# Nanobody design against a helix-turn-helix protein

Target helix-turn-helix protein: MFKVLLNRDNLEKAMLRHNLSRKLLAKKIGITPSYLCRILNGKQAPTAAVRQTLLDYFKSYSFDDLFTIEENGDG

Starting nanobody, numbered sequentially along the chain: QVQLVESGGGLVQAGGSLRLSCAASRSNSRLGAMGWYRQAPGKQRELVADIGIVGDTDYADSVKGRFTIARDNAKNTAYLQMNSLKPEDTAVYYCNAFLFGVSNEELWGQGTQVTVSS

Folding the sequences together gives this model.
């Protein structure tokens, strides 16, 4: 089974480069600010829909730039 | 063009309830977050509630526990159930949504008056 986590450091750098607050980014990707806060702080894994909106928004960033895939065991 | 169409406002006595609706003019549009703002005379517009694409919600402290936001993604419609209304809730309520796509356009409804009499 696989779990996809946010690469917090890379997303925060992308936000800085684009002059985005958490509130503005949340609006741009279609989620509430509190949900964005939870995924940034590692309290919740982003859903596939949220991951896709992040990729659509940050077109110059790859999946591996924004996320890490963790599996049960080394892969 | 996609427009937001609001309904459900009106006059109600304190303690009463209203349900606001906000529908996109095209049900197949891809909307991001949807929400409600309100503006009373002489005050700044404030967020009341919003709801994200995964059902995540935020509420202003002044309405928490009394108002509930929901969305029906198949209909591109948001609902605001307003219970235990107070005269302080009197305002013009505006629906807001973001349209996904090339433009990522922000949409606003024209507003619906809610008046709560004491």
């Amino acid at each position: 089974m696989f779990k996809v986590l946010l690469n917090r450091d890379n997303l925060e750098k992308a936000m800085l480069r684009h002059n985005l607050s958490r509130k503005l980014l949340a609006k741009k990707i279609g989620i509430t600010p509190s949900y964005l806060c939870r995924i940034l702080n590692g309290k919740q894994a982003p859903t596939a829909a949220v991951r896709q909106t992040l990729l659509d928004y940050f077109k110059s960033y790859s999946f591996d730039d924004l996320f890490t895939i963790e599996e049960n065991g080394d892969g | 063009q996609v427009q937001l169409v609001e309904s459900g406002g009106g006059l109600v006595q304190a303690g009463g309830s209203l349900r606001l609706s906000c529908a996109a003019s095209r049900s197949n549009s891809r909307l991001g977050a949807m929400g409600w703002y309100r503006q009373a005379p002489g005050k700044q517009r404030e967020l009341v509630a919003d709801i994200g694409i995964v059902g995540d919600t935020d509420y202003a402290d002044s309405v928490k526990g009394r108002f509930t936001i929901a969305r029906d993604n198949a209909k591109n419609t948001a609902y605001l159930q307003m219970n235990s209304l107070k005269p302080e809730d009197t305002a013009v309520y505006y629906c807001n949504a973001f349209l996904f796509g090339v433009s990522n356009e922000e949409l606003w409804g024209q507003g619906t008056q809610v008046t709560v009499s004491s």

All structures and effects described here are a model's predictions, plausible but not verified by experiment.

## 1. D58Y and F98N

The binder's Asp58, in CDR2, touches target Thr32 and hydrogen-bonds to Ser34 and its backbone, while Phe98, in CDR3, rests against target Lys27. Computed binding goes down, and the variant cannot be placed reliably. Losing either the carboxylate or the ring could be responsible.

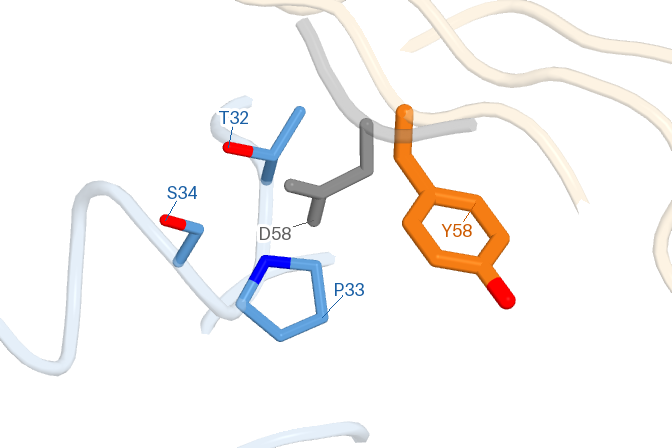
D58Y beside target Thr32, Pro33 and Ser34, with the old side chain gray, the new one orange and the target's residues blue. These views use one predicted model apiece and draw its polar contacts as dashes; the discussion ignores those that don't recur across predictions.

## 2. D56T and T57H

In CDR2, Asp56 lies against target Ile31, Thr32 and Tyr35, hydrogen-bonding to Thr32 and its backbone. Its neighbor Thr57 only grazes Thr32. The pair sends computed binding down and leaves the position of the binder uncertain. Threonine may be unable to reproduce aspartate's bonds, though His57 could also matter.

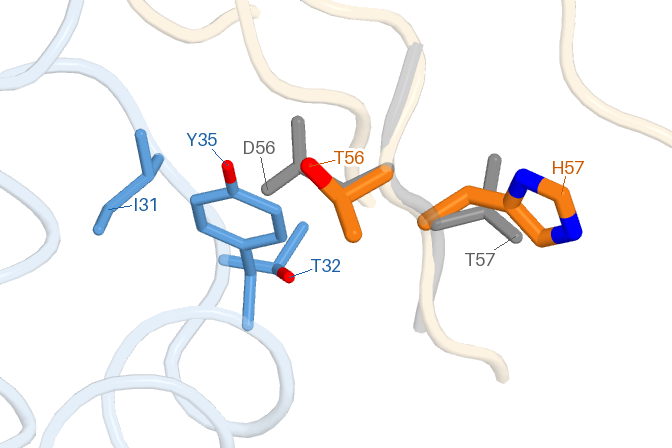
D56T and T57H, laid onto the earlier pose, near target Ile31, Thr32 and Tyr35.

## 3. V54L and F100Y

Val54 in CDR2 contacts target Tyr35 and Thr47, and Phe100 in CDR3 covers target Ile29, Gly30 and Thr53. Computed binding goes down, with no dependable arrangement of the complex. Leucine's different branching or tyrosine's added hydroxyl may fit poorly.

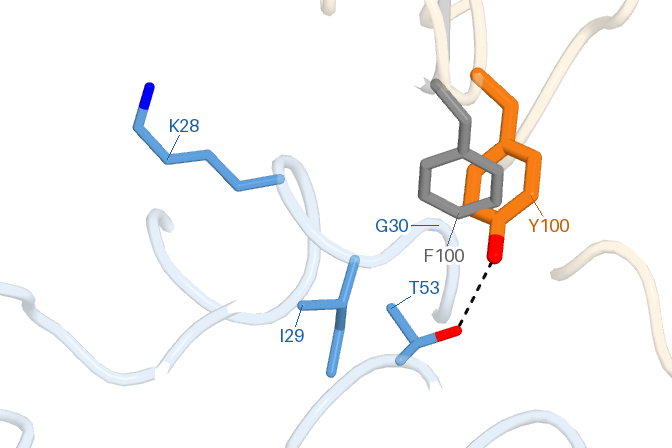
F100Y near target Lys28, Ile29, Gly30 and Thr53.

## 4. G32F and D56H

Gly32 in CDR1 brushes target Gly30, and Asp56 bonds to target Thr32. With both replaced, computed binding goes down and the docking is unresolved. Phenylalanine may crowd the loop, or histidine may disrupt the bonds to Thr32.

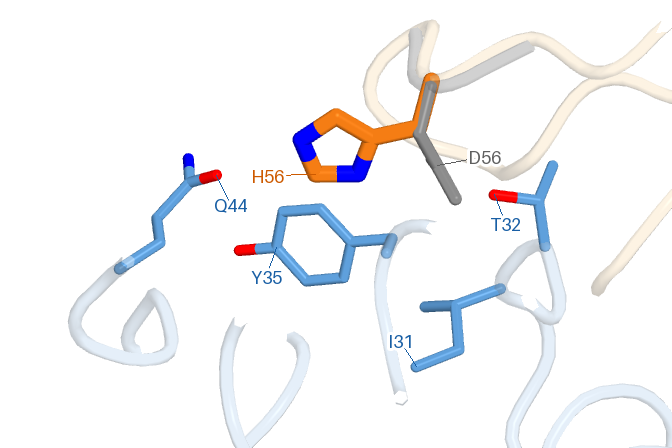
D56H, laid onto the earlier pose, near target Ile31, Thr32, Tyr35 and Gln44.

## 5. D56W

Only Asp56, the binder's hydrogen-bond partner for target Thr32, changes here. Computed binding goes down, and the model finds no convincing placement. Tryptophan is bulky and lacks acceptor oxygens, which suggests that this site needs a compact hydrogen-bond acceptor.

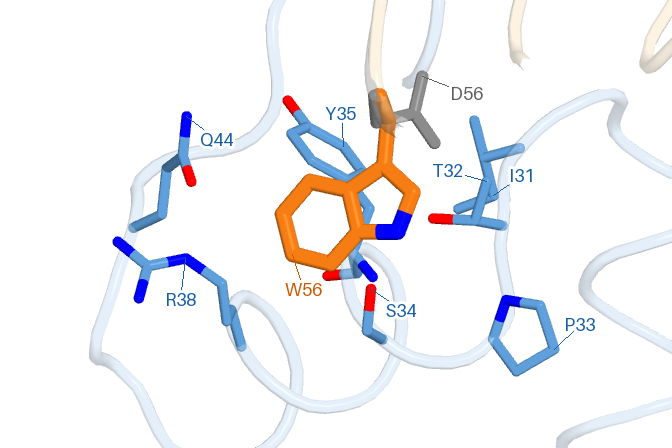
D56W, laid onto the earlier pose, near target Ile31, Thr32, Tyr35 and Arg38.

## 6. V54H and D58L

These changes replace Val54, against target Tyr35 and Thr47, and Asp58, bonded to target Ser34. Down goes computed binding, without a trustworthy pose. A polar ring at a nonpolar contact could hurt, as could a leucine side chain that cannot hydrogen-bond.

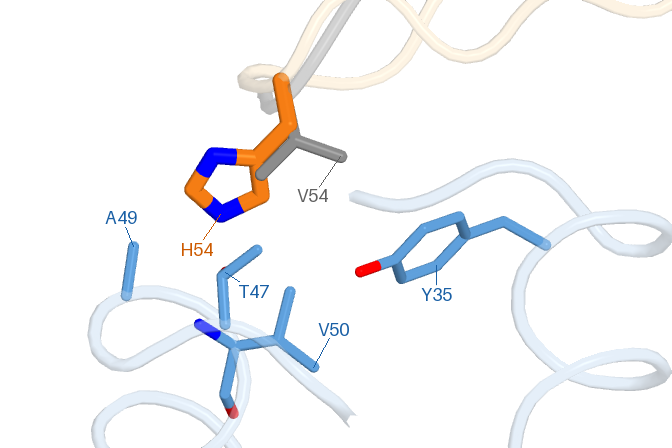
V54H, laid onto the earlier pose, near target Tyr35, Thr47, Ala49 and Val50.

## 7. T57S

Serine removes a methyl group from the binder's Thr57, which has only a glancing contact with target Thr32. Computed binding goes down and the placement becomes unreliable. The contacts do not explain this; threonine's branched side chain may steady the strand carrying Asp56 and Asp58.

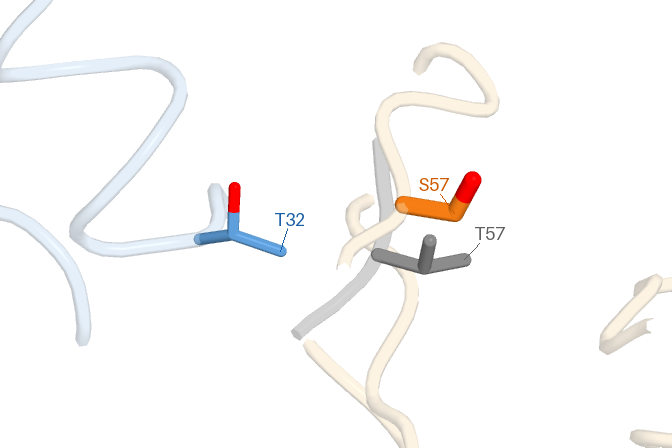
T57S beside target Thr32.

## 8. I53F and F98Y

Ile53 in CDR2 touches target Gly30 and Ala49 and forms a backbone-to-backbone hydrogen bond with Gly30. Phe98 lies against target Lys27. Computed binding goes up, and both changes are carried forward.

Phe53 keeps its predecessor's contacts and also reaches target Ile31, Val50 and Thr53, while Tyr98 stays on Lys27. The larger ring at 53 plausibly fills a mostly nonpolar patch better, although this trial cannot divide the credit.

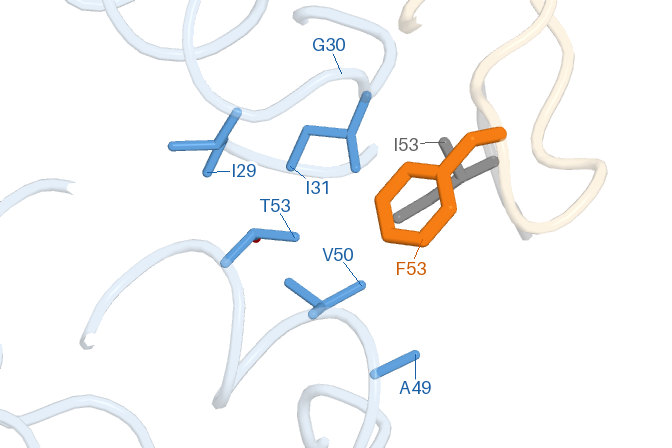
I53F among target Gly30, Ile31, Ala49, Val50 and Thr53.

## 9. D50E and I51P

At the base of CDR2, Asp50 lightly touches target Thr32 and Pro33, and Ile51 skims Thr32. Against the best design so far, computed binding goes down sharply, and no clear pose emerges. Such faint contacts explain little, but proline may distort the strand or the longer glutamate may crowd the interface.

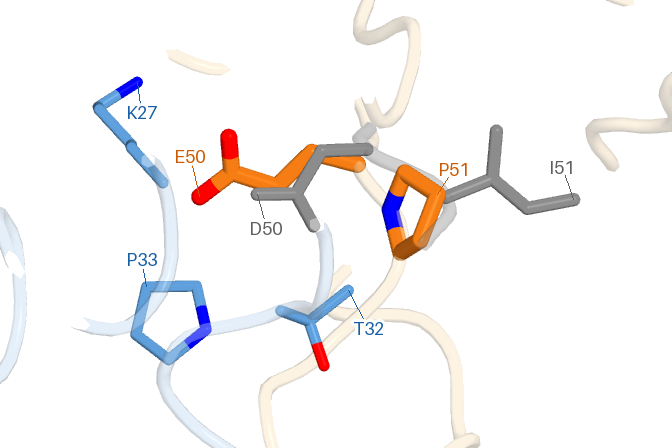
D50E and I51P, laid onto the earlier pose, near target Lys27, Thr32 and Pro33.

## 10. D58N and F100L

Asp58 touches target Thr32 and bonds to Ser34, while Phe100 sits on target Ile29 and Gly30. Computed binding goes a long way down, leaving the complex poorly defined. Asparagine keeps the size but loses the charge, and leucine gives up the flat ring; either might be costly.

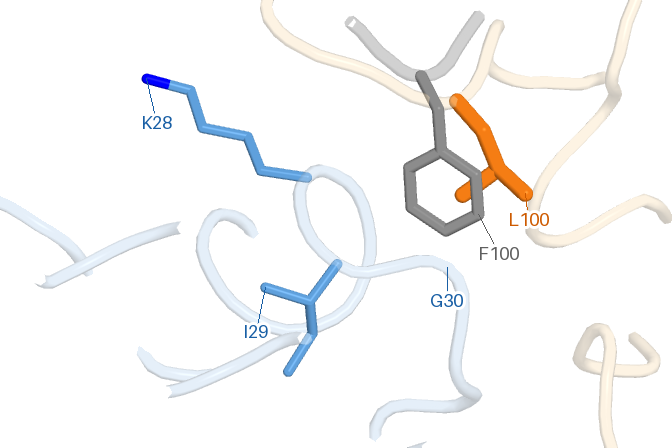
F100L near target Lys28, Ile29 and Gly30.

## 11. D58F and N104D

Asp58 bonds to target Ser34, and Asn104 in CDR3 leans on target Lys28. Computed binding goes down steeply. Asp104 forms a salt bridge with Lys28, but Phe58 merely touches Ser34, losing the hydrogen bond and the Thr32 contact. An exposed salt bridge may be too little compensation.

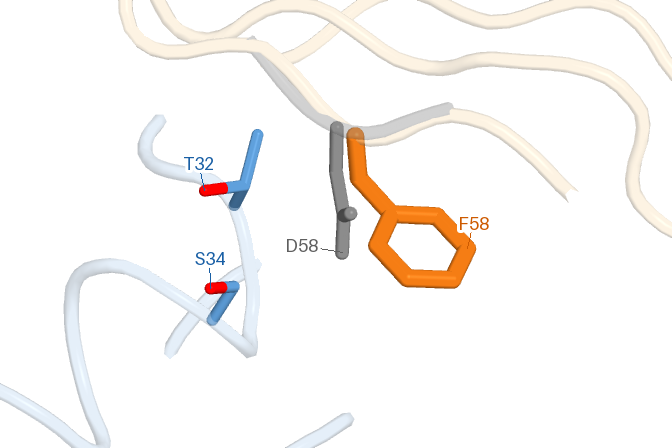
D58F beside target Thr32 and Ser34.

## 12. D58N and Y98D

This trial replaces Asp58, at target Thr32 and Ser34, together with Tyr98, at target Lys27. Computed binding goes far down, and the binder's placement is doubtful. Although aspartate could attract lysine, it lacks a ring to lie along the lysine's hydrocarbon stem. The uncharged Asn58 is an equally possible cause.

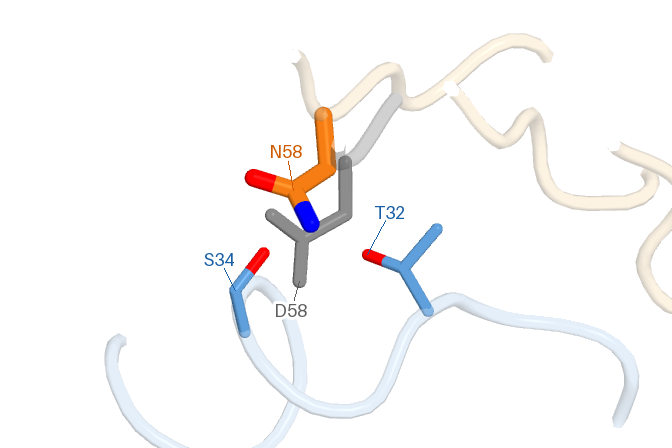
D58N beside target Thr32 and Ser34.

## 13. V54I

In the best design so far, Val54 contacts target Tyr35 and Val50. Isoleucine takes computed binding up, and the change is kept. Its partners are the same, so the extra carbon probably makes a snugger fit. Unlike the leucine and histidine tried earlier, it also preserves valine's branching next to the backbone.

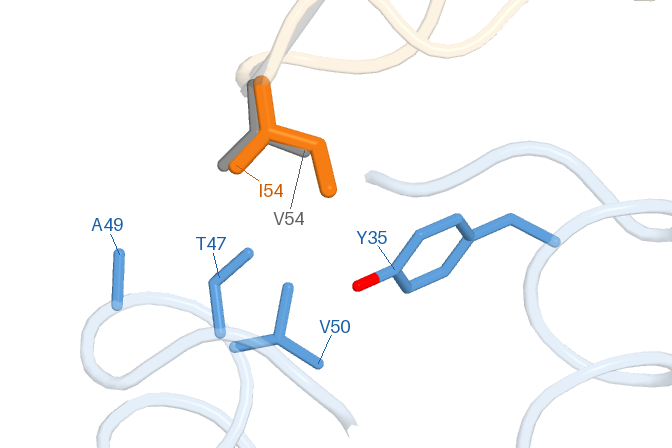
V54I near target Tyr35, Thr47, Ala49 and Val50.

## 14. A33I and N104G

Ala33 in CDR1 just reaches target Gly30 and Ile31, and Asn104 rests on target Lys28. Computed binding goes up, and both changes join the best design so far.

Ile33 now contacts target Lys27, Gly30 and Thr32. The backbones of the binder's Gly101, Val102 and Gly104 all hydrogen-bond to target Lys28, and Val102 meets target Tyr57. Isoleucine may fill a gap while glycine lets CDR3 settle closer, but neither is tested alone.

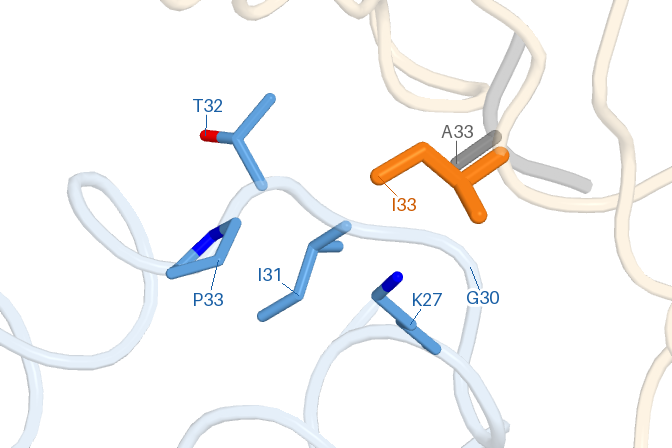
A33I near target Lys27, Gly30, Ile31 and Thr32.

## 15. F53M

The binder's Phe53 spans target Gly30, Ile31, Ala49, Val50 and Thr53. With methionine, computed binding goes down by a wide margin. Met53 retains the backbone bond to Gly30 but loses Ile31 and Ala49, and the binder's Gly101 loses its backbone bond to target Lys28. A broad, rigid ring seems to seat the binder better than a flexible chain.

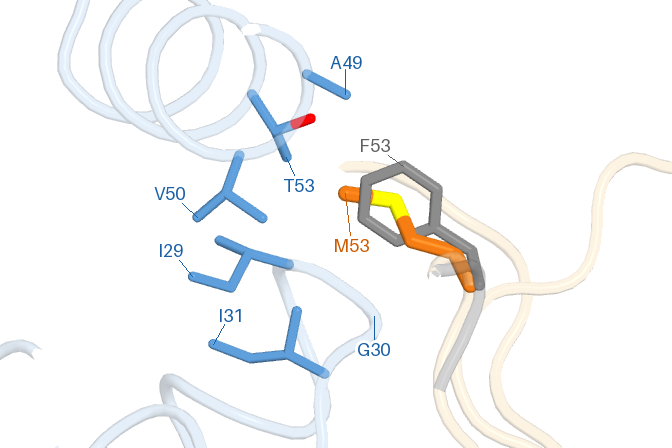
F53M among target Gly30, Ile31, Ala49, Val50 and Thr53.

## 16. D56Y and T57G

Asp56 bonds to target Thr32 between Ile31 and Tyr35, and Thr57 brushes target Thr32 and Ser34. Computed binding goes down heavily, with no credible pose. Tyrosine likely cannot stand in for the compact carboxylate, and glycine may loosen the strand.

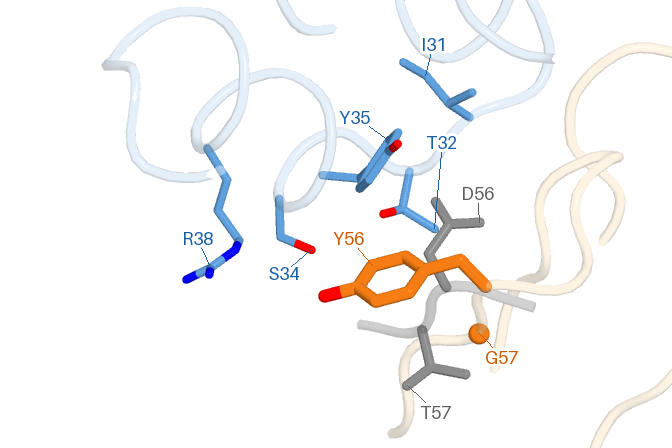
D56Y and T57G, laid onto the earlier pose, near target Ile31, Thr32, Ser34 and Tyr35.

## What the predictions favor

The best design overall comes from trial 14 and carries A33I, I53F, V54I, F98Y and N104G. Its computed binding is far above that of the start, with moderate confidence in the modelled interface.

Final sequence: QVQLVESGGGLVQAGGSLRLSCAASRSNSRLGIMGWYRQAPGKQRELVADIGFIGDTDYADSVKGRFTIARDNAKNTAYLQMNSLKPEDTAVYYCNAYLFGVSGEELWGQGTQVTVSS

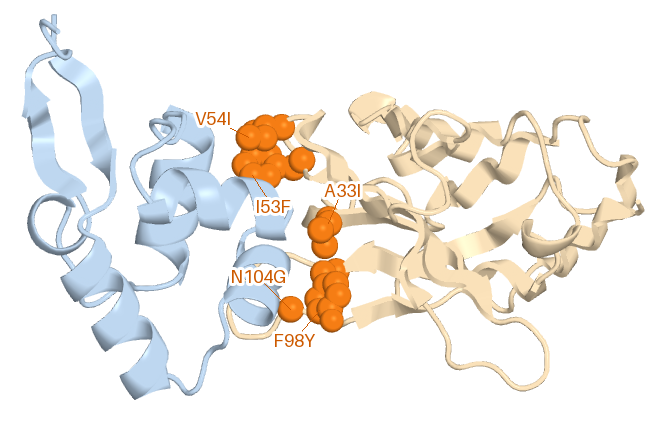
The final complex, with the target pale blue, the binder pale orange and side chains that differ from the start as orange spheres.

The predictions favor nonpolar bulk around target Gly30, Ile31, Tyr35 and Val50: an aromatic ring at binder position 53, whose backbone bonds to Gly30, and isoleucine at 54. Beside these, the binder's Asp56 and Asp58 hydrogen-bond to target Thr32 and Ser34, with Thr57 between them.

Target Lys27 is met by the binder's Ile33, the Tyr98 ring and a hydrogen bond from framework Tyr37. The binder's Phe100 covers target Ile29 and Gly30, and with glycine at 104, the CDR3 backbone bonds to target Lys28.

In the binder, avoid methionine at 53, tryptophan at 56 and serine at 57, each of which lowers computed binding alone. Replacing Asp58 or Phe100, removing the ring at 98, and altering 32, 50 or 51 also look unfavorable, though that evidence comes only from paired changes.